Biochemist: A phenylalanine in the tail of this EthD domain protein from Eurotiales sits beside a hydrophobic patch. What are we starting with?

The target is MTERVLRLTVYHCFNPNKPEAEVHEFVTNDHAVKAAKIHQKHGLLGYTLYFAPQSAQKVLSDWKKVGGRNWELDTYDACVEFYFKDFAVMGAIAQDPDFHKLQEAEVPYLDASRPPRAHLGWVQGYIHDGQIINVDGNKSVFPSFTELSHIVFPGVSEGK

The helical minibinder is SSSSFLFYYYSFFYIFLNIFIAASKDDEMVELYKSIQEKFKSLVSSGKLKEAKKLKEATYKVVFSSPPKDRKKLLRELLR

Backbone model:
Amino acid sequence: MTERVLRLTVYHCFNPNKPEAEVHEFVTNDHAVKAAKIHQKHGLLGYTLYFAPQSAQKVLSDWKKVGGRNWELDTYDACVEFYFKDFAVMGAIAQDPDFHKLQEAEVPYLDASRPPRAHLGWVQGYIHDGQIINVDGNKSVFPSFTELSHIVFPGVSEGK
Amino acid sequence: SSSSFLFYYYSFFYIFLNIFIAASKDDEMVELYKSIQEKFKSLVSSGKLKEAKKLKEATYKVVFSSPPKDRKKLLRELLR
């Protein structure tokens, strides 16, 4: 329950020469299905895709203007979220030849001129399916920032 | 094409190497990872995509599957 779950988040822009619906169709009905099976094989805890359609961004932009908000609006079209306890899981996925093929197949659907953005951190969930979780009385169950921020990376020297 | 070049530049491989560079306290390991990134970028920009893929796969094997004591030697071999 207090065991730390990490998330790698990678943000992408869609190929501007393809309709959003075409990219979404490819992702939904081809890429994500194949990817989920590969990720399950390697023990990934969660695999989700977040889509930010232009129509929703227009509404958010209008809301910002009407409310006089000082928000900076993100321009990425989607992000993928990988949930895991140990970064070695991501290493196993990265070394799978089927995952490499899947990455090659997505190239025509992405805007190669825009660099993807990546964030790595841990997650702290407090509501799931309408129910409060990870709270004991009036206190969060998560440990300190210091404890949570100790992340072990396979490519970094372990004690050397 | 520019789209193929930029995709390989921003692949998981490049993201992982950036994470390792940022997290490493070993200056020689940092320089080795940066050199792998430059070689990968050069291979992709030159259209040598099979060689770029082989470099990626070999680097992953060193990082994720080889004993830590052998990493520097094995990474140096990839750069020759």
């Amino acid at each position: 329950m207090t065991e730390r779950v990490l998330r790698l988040t990678v943000y992408h822009c869609f190929n501007p020469n393809k309709p959003e619906a075409e990219v979404h169709e490819f992702v939904t009905n081809d890429h994500a299905v194949k990817a989920a099976k590969i990720h399950q094989k390697h023990g990934l805890l969660g695999y989700t895709l977040y889509f930010a359609p232009q129509s929703a961004q227009k509404v958010l932009s209008d809301w910002k203007k009407v409310g006089g908000r000082n928000w900076e609006l993100d321009t990425y079209d989607a992000c993928v979220e990988f949930y895991f306890k140990d970064f070695a899981v991501m290493g196993a996925i990265a070394q799978d030849p089927d995952f490499h093929k899947l990455q090659e197949a997505e190239v025509p659907y992405l805007d190669a001129s825009r660099p993807p953005r990546a964030h790595l951190g841990w997650v702290q969930g407090y509501i799931h399916d309408g129910q409060i979780i990870n709270v004991d009385g009036n206190k969060s169950v998560f440990p300190s920032f210091t404890e949570l921020s100790h992340i072990v990376f396979p490519g970094v020297s372990e004690g050397k | 094409s520019s789209s193929s070049f930029l995709f390989y530049y921003y692949s998981f491989f490049y993201i992982f190497l950036n994470i390792f560079i940022a997290a490493s306290k070993d200056d020689e390991m940092v320089e080795l990872y940066k050199s792998i990134q430059e070689k990968f970028k050069s291979l992709v920009s030159s259209g040598k995509l099979k060689e770029a893929k082989k470099l990626k796969e070999a680097t992953y094997k060193v990082v994720f599957s080889s004993p830590p004591k052998d990493r520097k030697k094995l990474l140096r071999e990839l750069l020759r």

Structural biologist: That residue is the target's F153. The binder's first helix lies across the patch, and its third runs along the target's A94, Q95 and H100. All structures and outcomes here are computed, not measured. Replacements are in the binder, and their contact partners are in the target. We compare each mutant with the reference, the best design so far.

Biochemist: Take Y9→L and E57→F, where neither residue has a steady contact. Would the binder lose grip?

Structural biologist: No, its predicted grip tightens, making this the reference. L9 lies against H100, Q103, E104 and V107, and F57 against Q95 and H100. Burying more surface probably helps, but the pose also shifts, and the binder's Y8 gains a hydrogen bond to the target's H12.

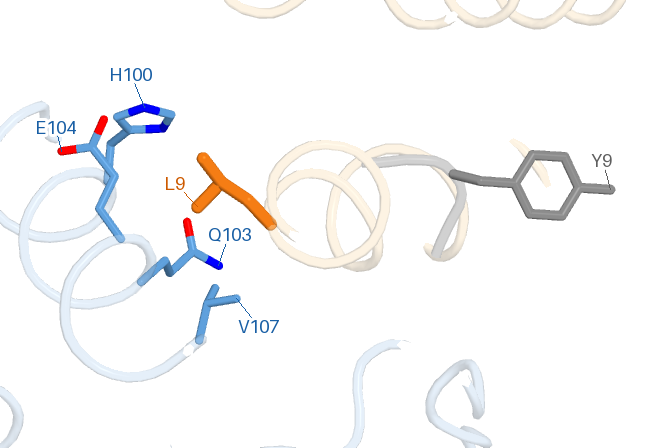
Y9→L near H100, Q103, E104 and V107, with the old side chain gray, the new orange and the target blue. Only one of the repeated predictions is pictured each time, with dashes for its possible hydrogen bonds; the description keeps to bonds found in a majority of the models.

Biochemist: Next come I15→K, D26→N, M29→F and K61→E. I15 touches V10 and A118, D26 nothing steadily, and M29 and K61 graze G155 and Q95. Is binding about equal?

Structural biologist: No, it is predicted to be far worse, with no reliable pose. A charge against hydrophobic strand residues makes K15 my suspect.

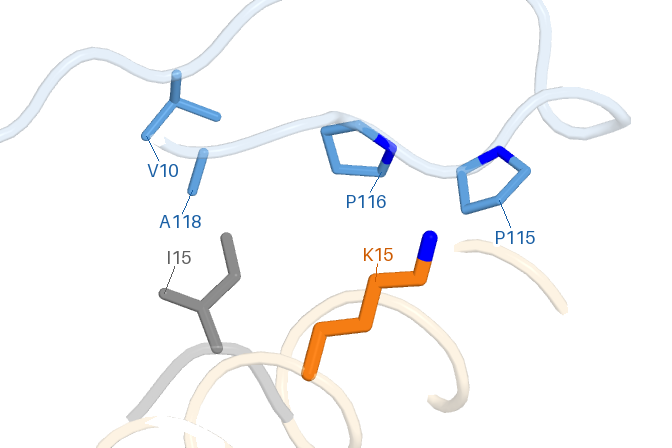
I15→K, overlaid on the earlier pose, near V10 and A118.

Biochemist: F12 contacts V10, F82, M90 and F99, while R71 touches G155. True or false: F12→L with R71→K strengthens binding.

Structural biologist: False; predicted binding is essentially unchanged, so the reference stays. L12 keeps only F99, while K71 hydrogen-bonds to the P154 backbone. New contacts with the tail may offset the losses.

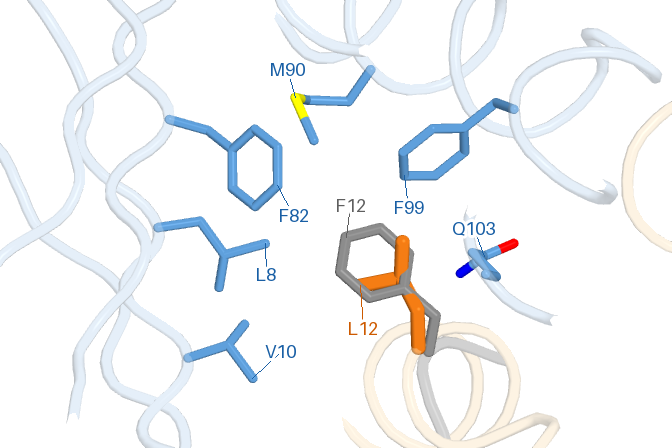
F12→L near V10, F82, M90 and F99.

Biochemist: Now F12→Y in that pocket, M29→Q beside G155, and S65→N, where serine hydrogen-bonds to Q95. Would the grip loosen?

Structural biologist: No, it tightens in the prediction, and all three carry forward. Y12 trades M90 for Q103, and N65 keeps the Q95 bond. Q29 hydrogen-bonds to G155 and S157, so its amide plausibly secures the tail as methionine cannot.

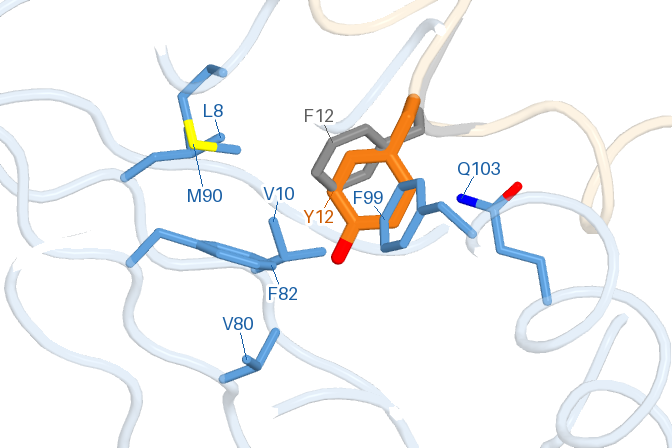
F12→Y near V10, F82, F99 and Q103.

Biochemist: Y12 fills the pocket, and F20 touches F87 and the stretch from F153 to V156. I claim Y12→I with F20→A binds about equally.

Structural biologist: False; predicted binding is worse. I12 retains only V10, and A20 only F153. Both smaller side chains probably leave gaps.

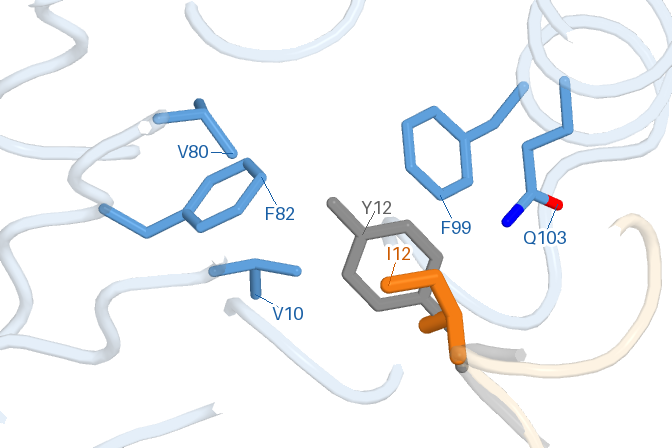
Y12→I near V10, F82 and F99.

Biochemist: Does Y12→F strengthen binding when paired with S4→N, whose serine touches A112?

Structural biologist: No, the modelled binding weakens. N4 still meets A112, but F12 misses Q103. The hydroxyl may suit the pocket's polar edge, though N4 could also be responsible.

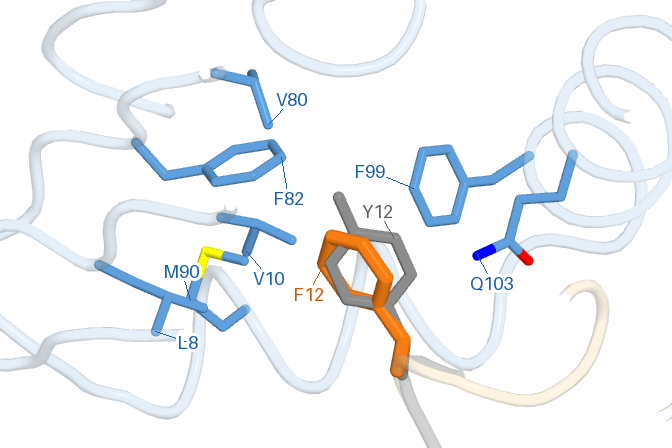
Y12→F near F82, F99 and Q103.

Biochemist: L9 lies on H100, Q103, E104 and V107, and K61 skims Q95. Would L9→M with K61→V lose grip?

Structural biologist: Yes, the predicted grip loosens. M9 holds only V107, while V61 still skims Q95. Branched leucine seems to fit this helix face better.

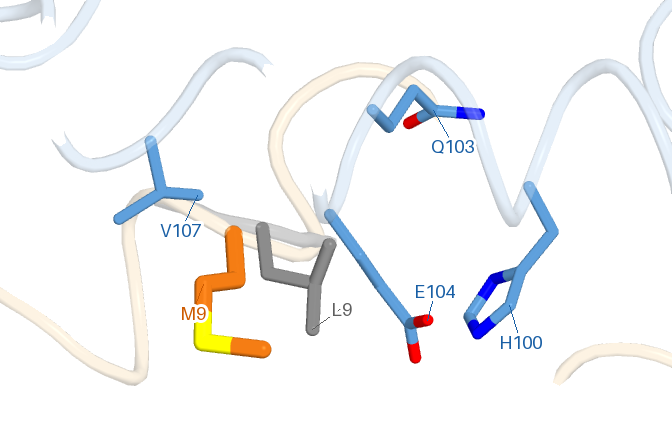
L9→M near H100, Q103, E104 and V107.

Biochemist: Consider F5→L at the V107 contact, Y12→N in the pocket and F20→V against F87 and the tail. About equal?

Structural biologist: No, the prediction is far worse and yields no trustworthy pose. Removing three aromatic rings probably sacrifices too much packing.

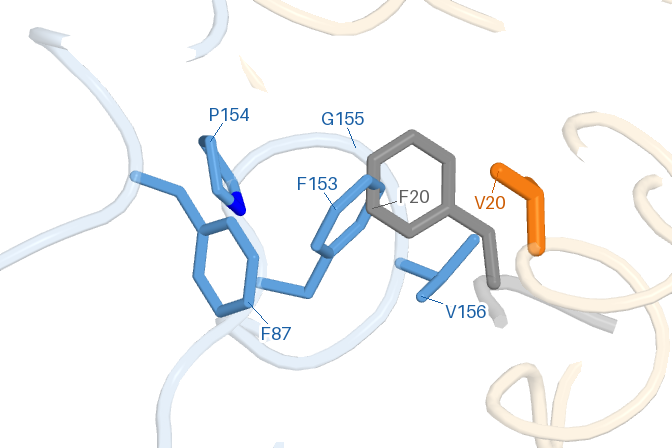
F20→V near F87, F153 and V156.

Biochemist: True or false: L9→G, I19→M, Y60→K and V63→M together strengthen binding. L9 covers the H100 helix, I19 touches L120 and F153, Y60 meets A94 and Q95, and V63 meets G155.

Structural biologist: False; predicted binding is much weaker, and the pose is unresolved. Glycine removes a packing side chain and may destabilize the helix, but no replacement is isolated.

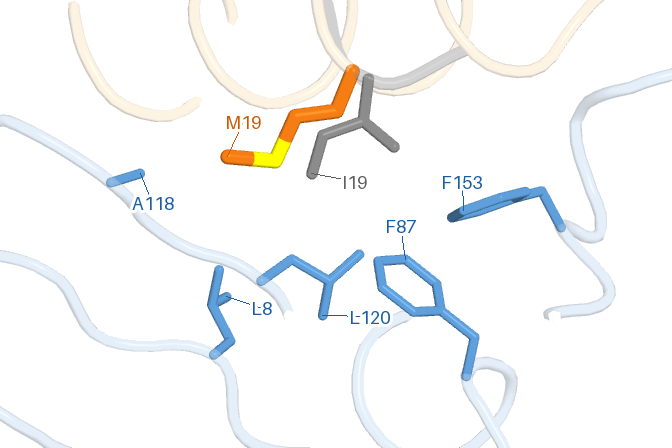
I19→M, overlaid on the earlier pose, near L120 and F153.

Biochemist: F5 touches V107, and P68 has no steady partner. Would F5→E with P68→E loosen the grip?

Structural biologist: No, the computed grip tightens, and this becomes the reference. E5 reaches V107 and A112, so a ring appears unnecessary there. E68 hydrogen-bonds to S157 and the E158 backbone, plausibly anchoring the tail further.

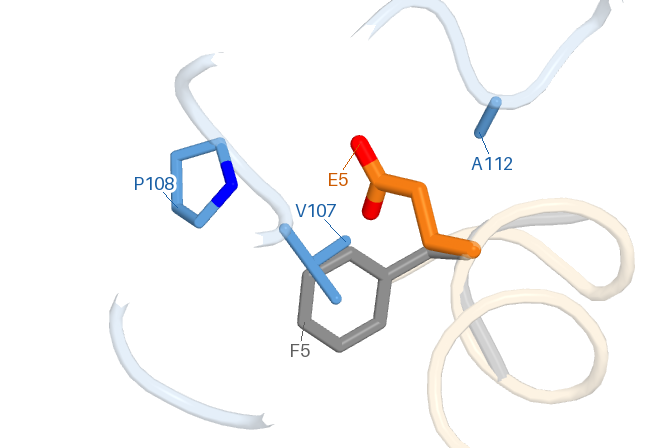
F5→E near V107 and A112.

Biochemist: Y60 rests on A94 and Q95, and V63 shares a backbone hydrogen bond with G155. My claim is that Y60→L with V63→M binds about equally.

Structural biologist: True, as predicted, so we keep the reference. Those contacts all persist, presumably because leucine covers the same surface and methionine offers the same backbone.

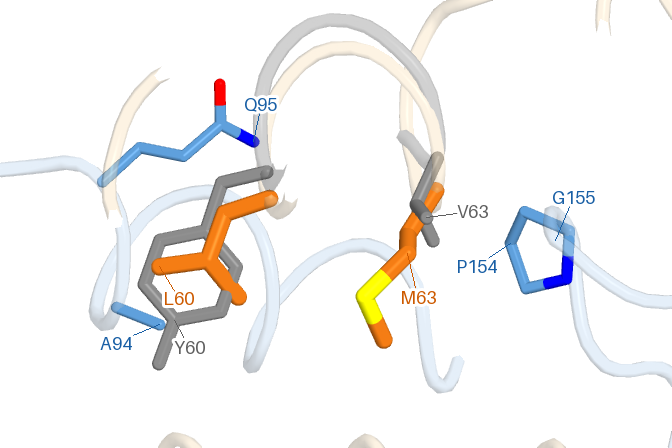
Y60→L and V63→M near A94, Q95 and G155.

Biochemist: The binder's Y8 hydrogen-bonds to H12 and lies along the L110 loop, Q29 bonds to the tail backbone, and F57 touches Q95 and H100. Do Y8→F, Q29→M and F57→E strengthen binding?

Structural biologist: No, predicted binding falls sharply. F8 lacks the hydroxyl to bond with H12, M29 merely brushes G155, and E57 has no steady contact. The three losses probably add up.

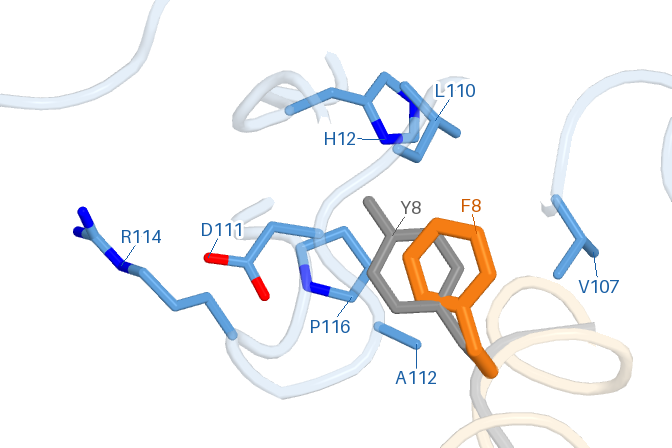
Y8→F near H12, L110, A112 and P116.

Biochemist: Y33 and V63 bond to the G155 backbone, K53 touches H100, and F64 meets G91 and P154. Would Y33→L, K53→N, V63→N and F64→R lose grip?

Structural biologist: Yes, the predicted grip is far looser, with no dependable pose. Polar groups at 63 and 64 may suit this nonpolar spot poorly, though the other replacements could contribute.

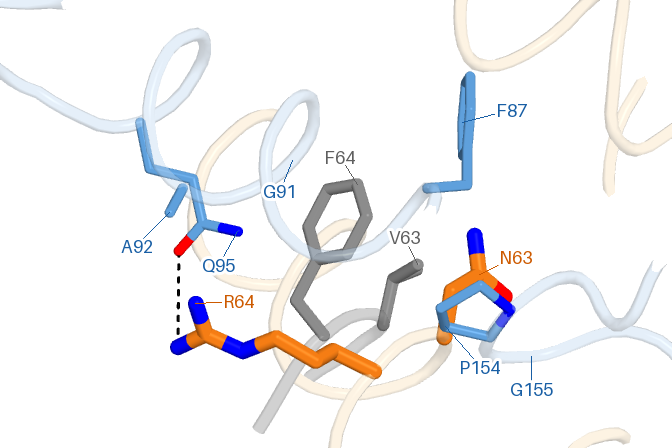
F64→R and V63→N near G91, P154 and G155.

Biochemist: Pair Y60→L, against A94 and Q95, with I36→V, which has no steady contact. About equal?

Structural biologist: Yes, the predictions are comparable, and the reference stands. V36 stays off the target and L60 keeps both partners, again suggesting the ring is dispensable.

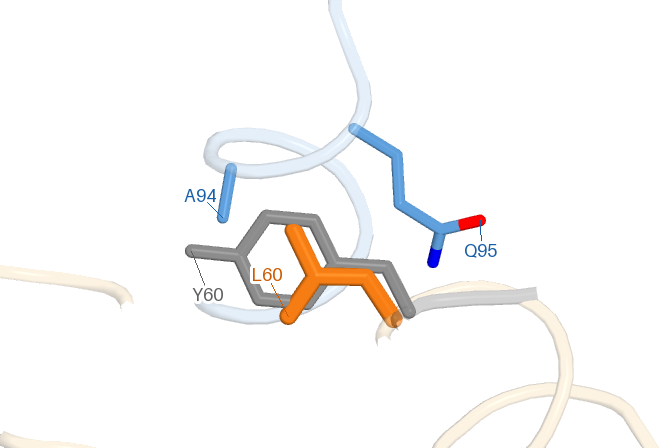
Y60→L near A94 and Q95.

Biochemist: Combine Y60→L and V63→M with F40→Q and R71→V. F40 has no steady contact, and R71 touches G155. True or false: binding strengthens.

Structural biologist: True, predicted binding improves, giving a new reference. L60 keeps its partners, M63 only grazes the tail, Q40 makes no steady contact and V71 still meets G155. The binder's K25 gains a backbone bond with S157. The first pair was neutral earlier, which implicates Q40 or V71, perhaps in combination with it, but their own contacts don't explain the gain.

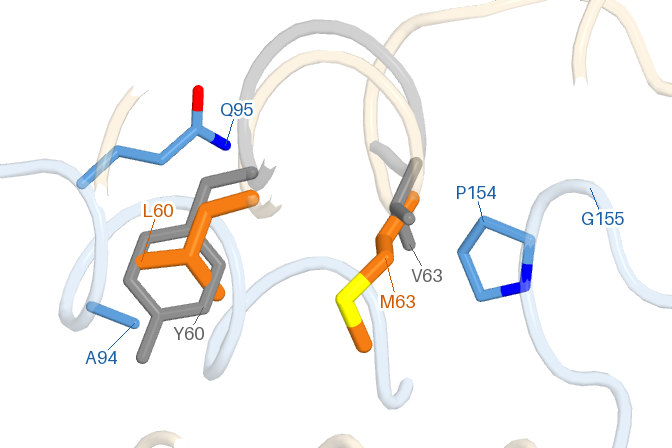
Y60→L and V63→M near A94, Q95, P154 and G155.

Biochemist: F16 contacts the target's L8, F87, M90 and A94, and L60 covers A94 and Q95. Would F16→V with L60→A loosen the grip?

Structural biologist: Yes, greatly, in the prediction. V16 scarcely reaches F87, A60 keeps only Q95, and the binder's Y12 slips off V10 and F82. The hydrophobic center is probably underfilled.

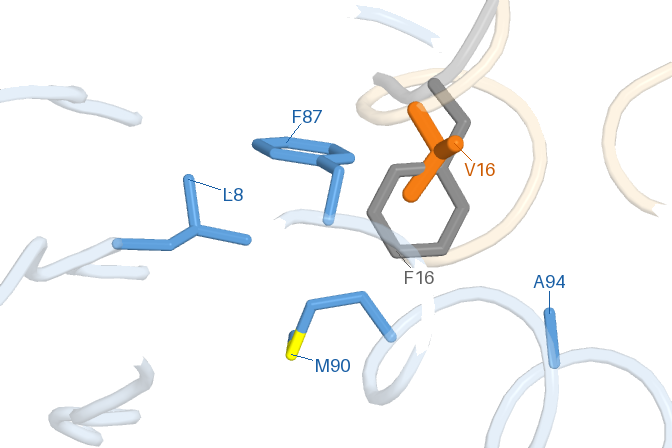
F16→V near L8, F87, M90 and A94.

Biochemist: E5 touches V107 and A112, L9 lies on H100, Q103 and E104, and K56 hydrogen-bonds to H100 and Q103. I claim E5→K, L9→M and K56→F bind about equally.

Structural biologist: False; the mutant is predicted to bind worse. K5 keeps its partners, but M9 again leaves H100, and F56 touches it without hydrogen-bonding. Those two changes are the likelier causes.

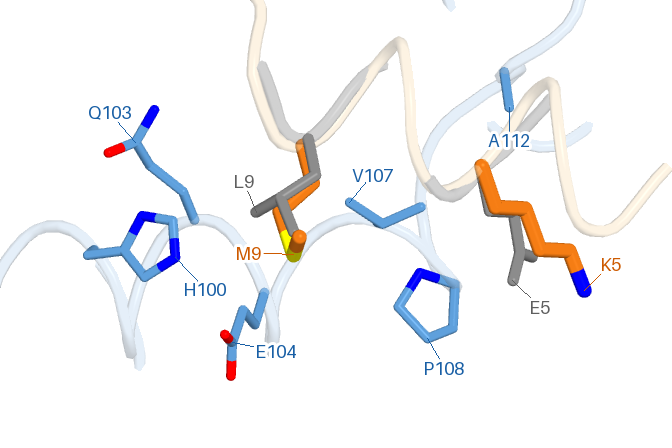
L9→M and E5→K near H100, Q103, V107 and A112.

Biochemist: Y8 bonds to H12 and lines the L110 loop, while F64 touches F87, G91 and P154. Does Y8→K with F64→M strengthen binding?

Structural biologist: No, predicted binding weakens. K8 keeps L110 and bonds to the R114 backbone but loses H12, and M64 gives up F87 and P154. Flexible chains seem to cover these surfaces less well than rings.

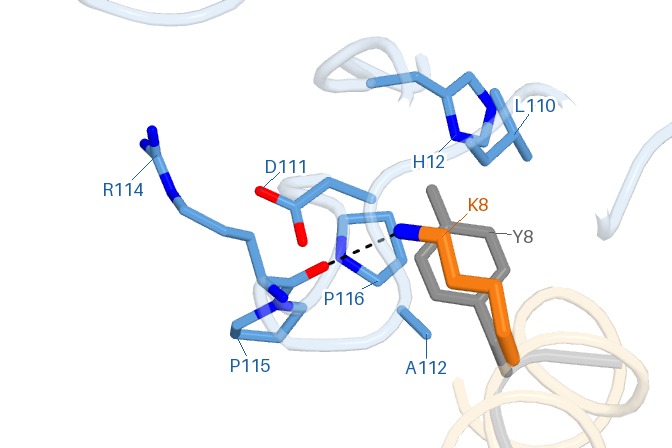
Y8→K near H12, L110 and R114.

Biochemist: Which design is best overall?

Structural biologist: The reference that gained Q40, L60, M63 and V71. It has a confidently modelled interface and is predicted to bind far better than the start.

Its sequence is SSSSELFYLYSYFYIFLNIFIAASKDDEQVELYKSIQEKQKSLVSSGKLKEAKKLKFATLKVMFNSPEKDVKKLLRELLR

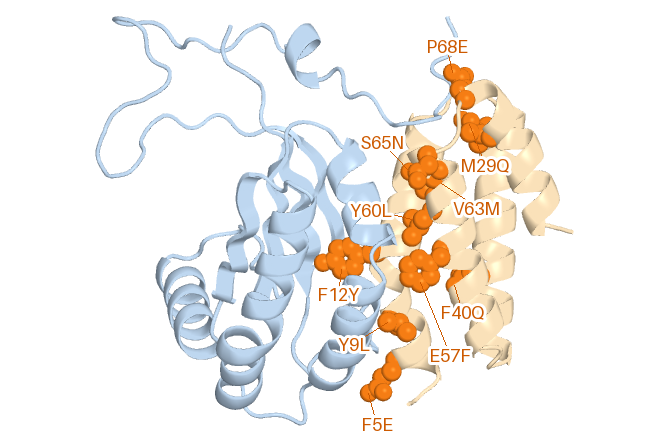
The final complex, with the target pale blue, the binder pale orange and side chains differing from the start as orange spheres.

Biochemist: So what does this target want?

Structural biologist: Most replacements came in groups, so individual roles are inferred. The predictions favor a hydrophobic first helix, with F16 and F20 against the target's F87, I15 and I19 on its strands, and L9 on its H100 helix. Tyrosine suits binder positions 8 and 12, where packing meets polar neighbors. On the third helix they favor F57, F64, leucine or tyrosine at 60, and K56 to hydrogen-bond with H100 and Q103. The target's tail appears to want hydrogen-bonding partners such as Q29 and E68. They disfavor methionine at 9, small side chains at 16 and 20, and charges on the hydrophobic patch.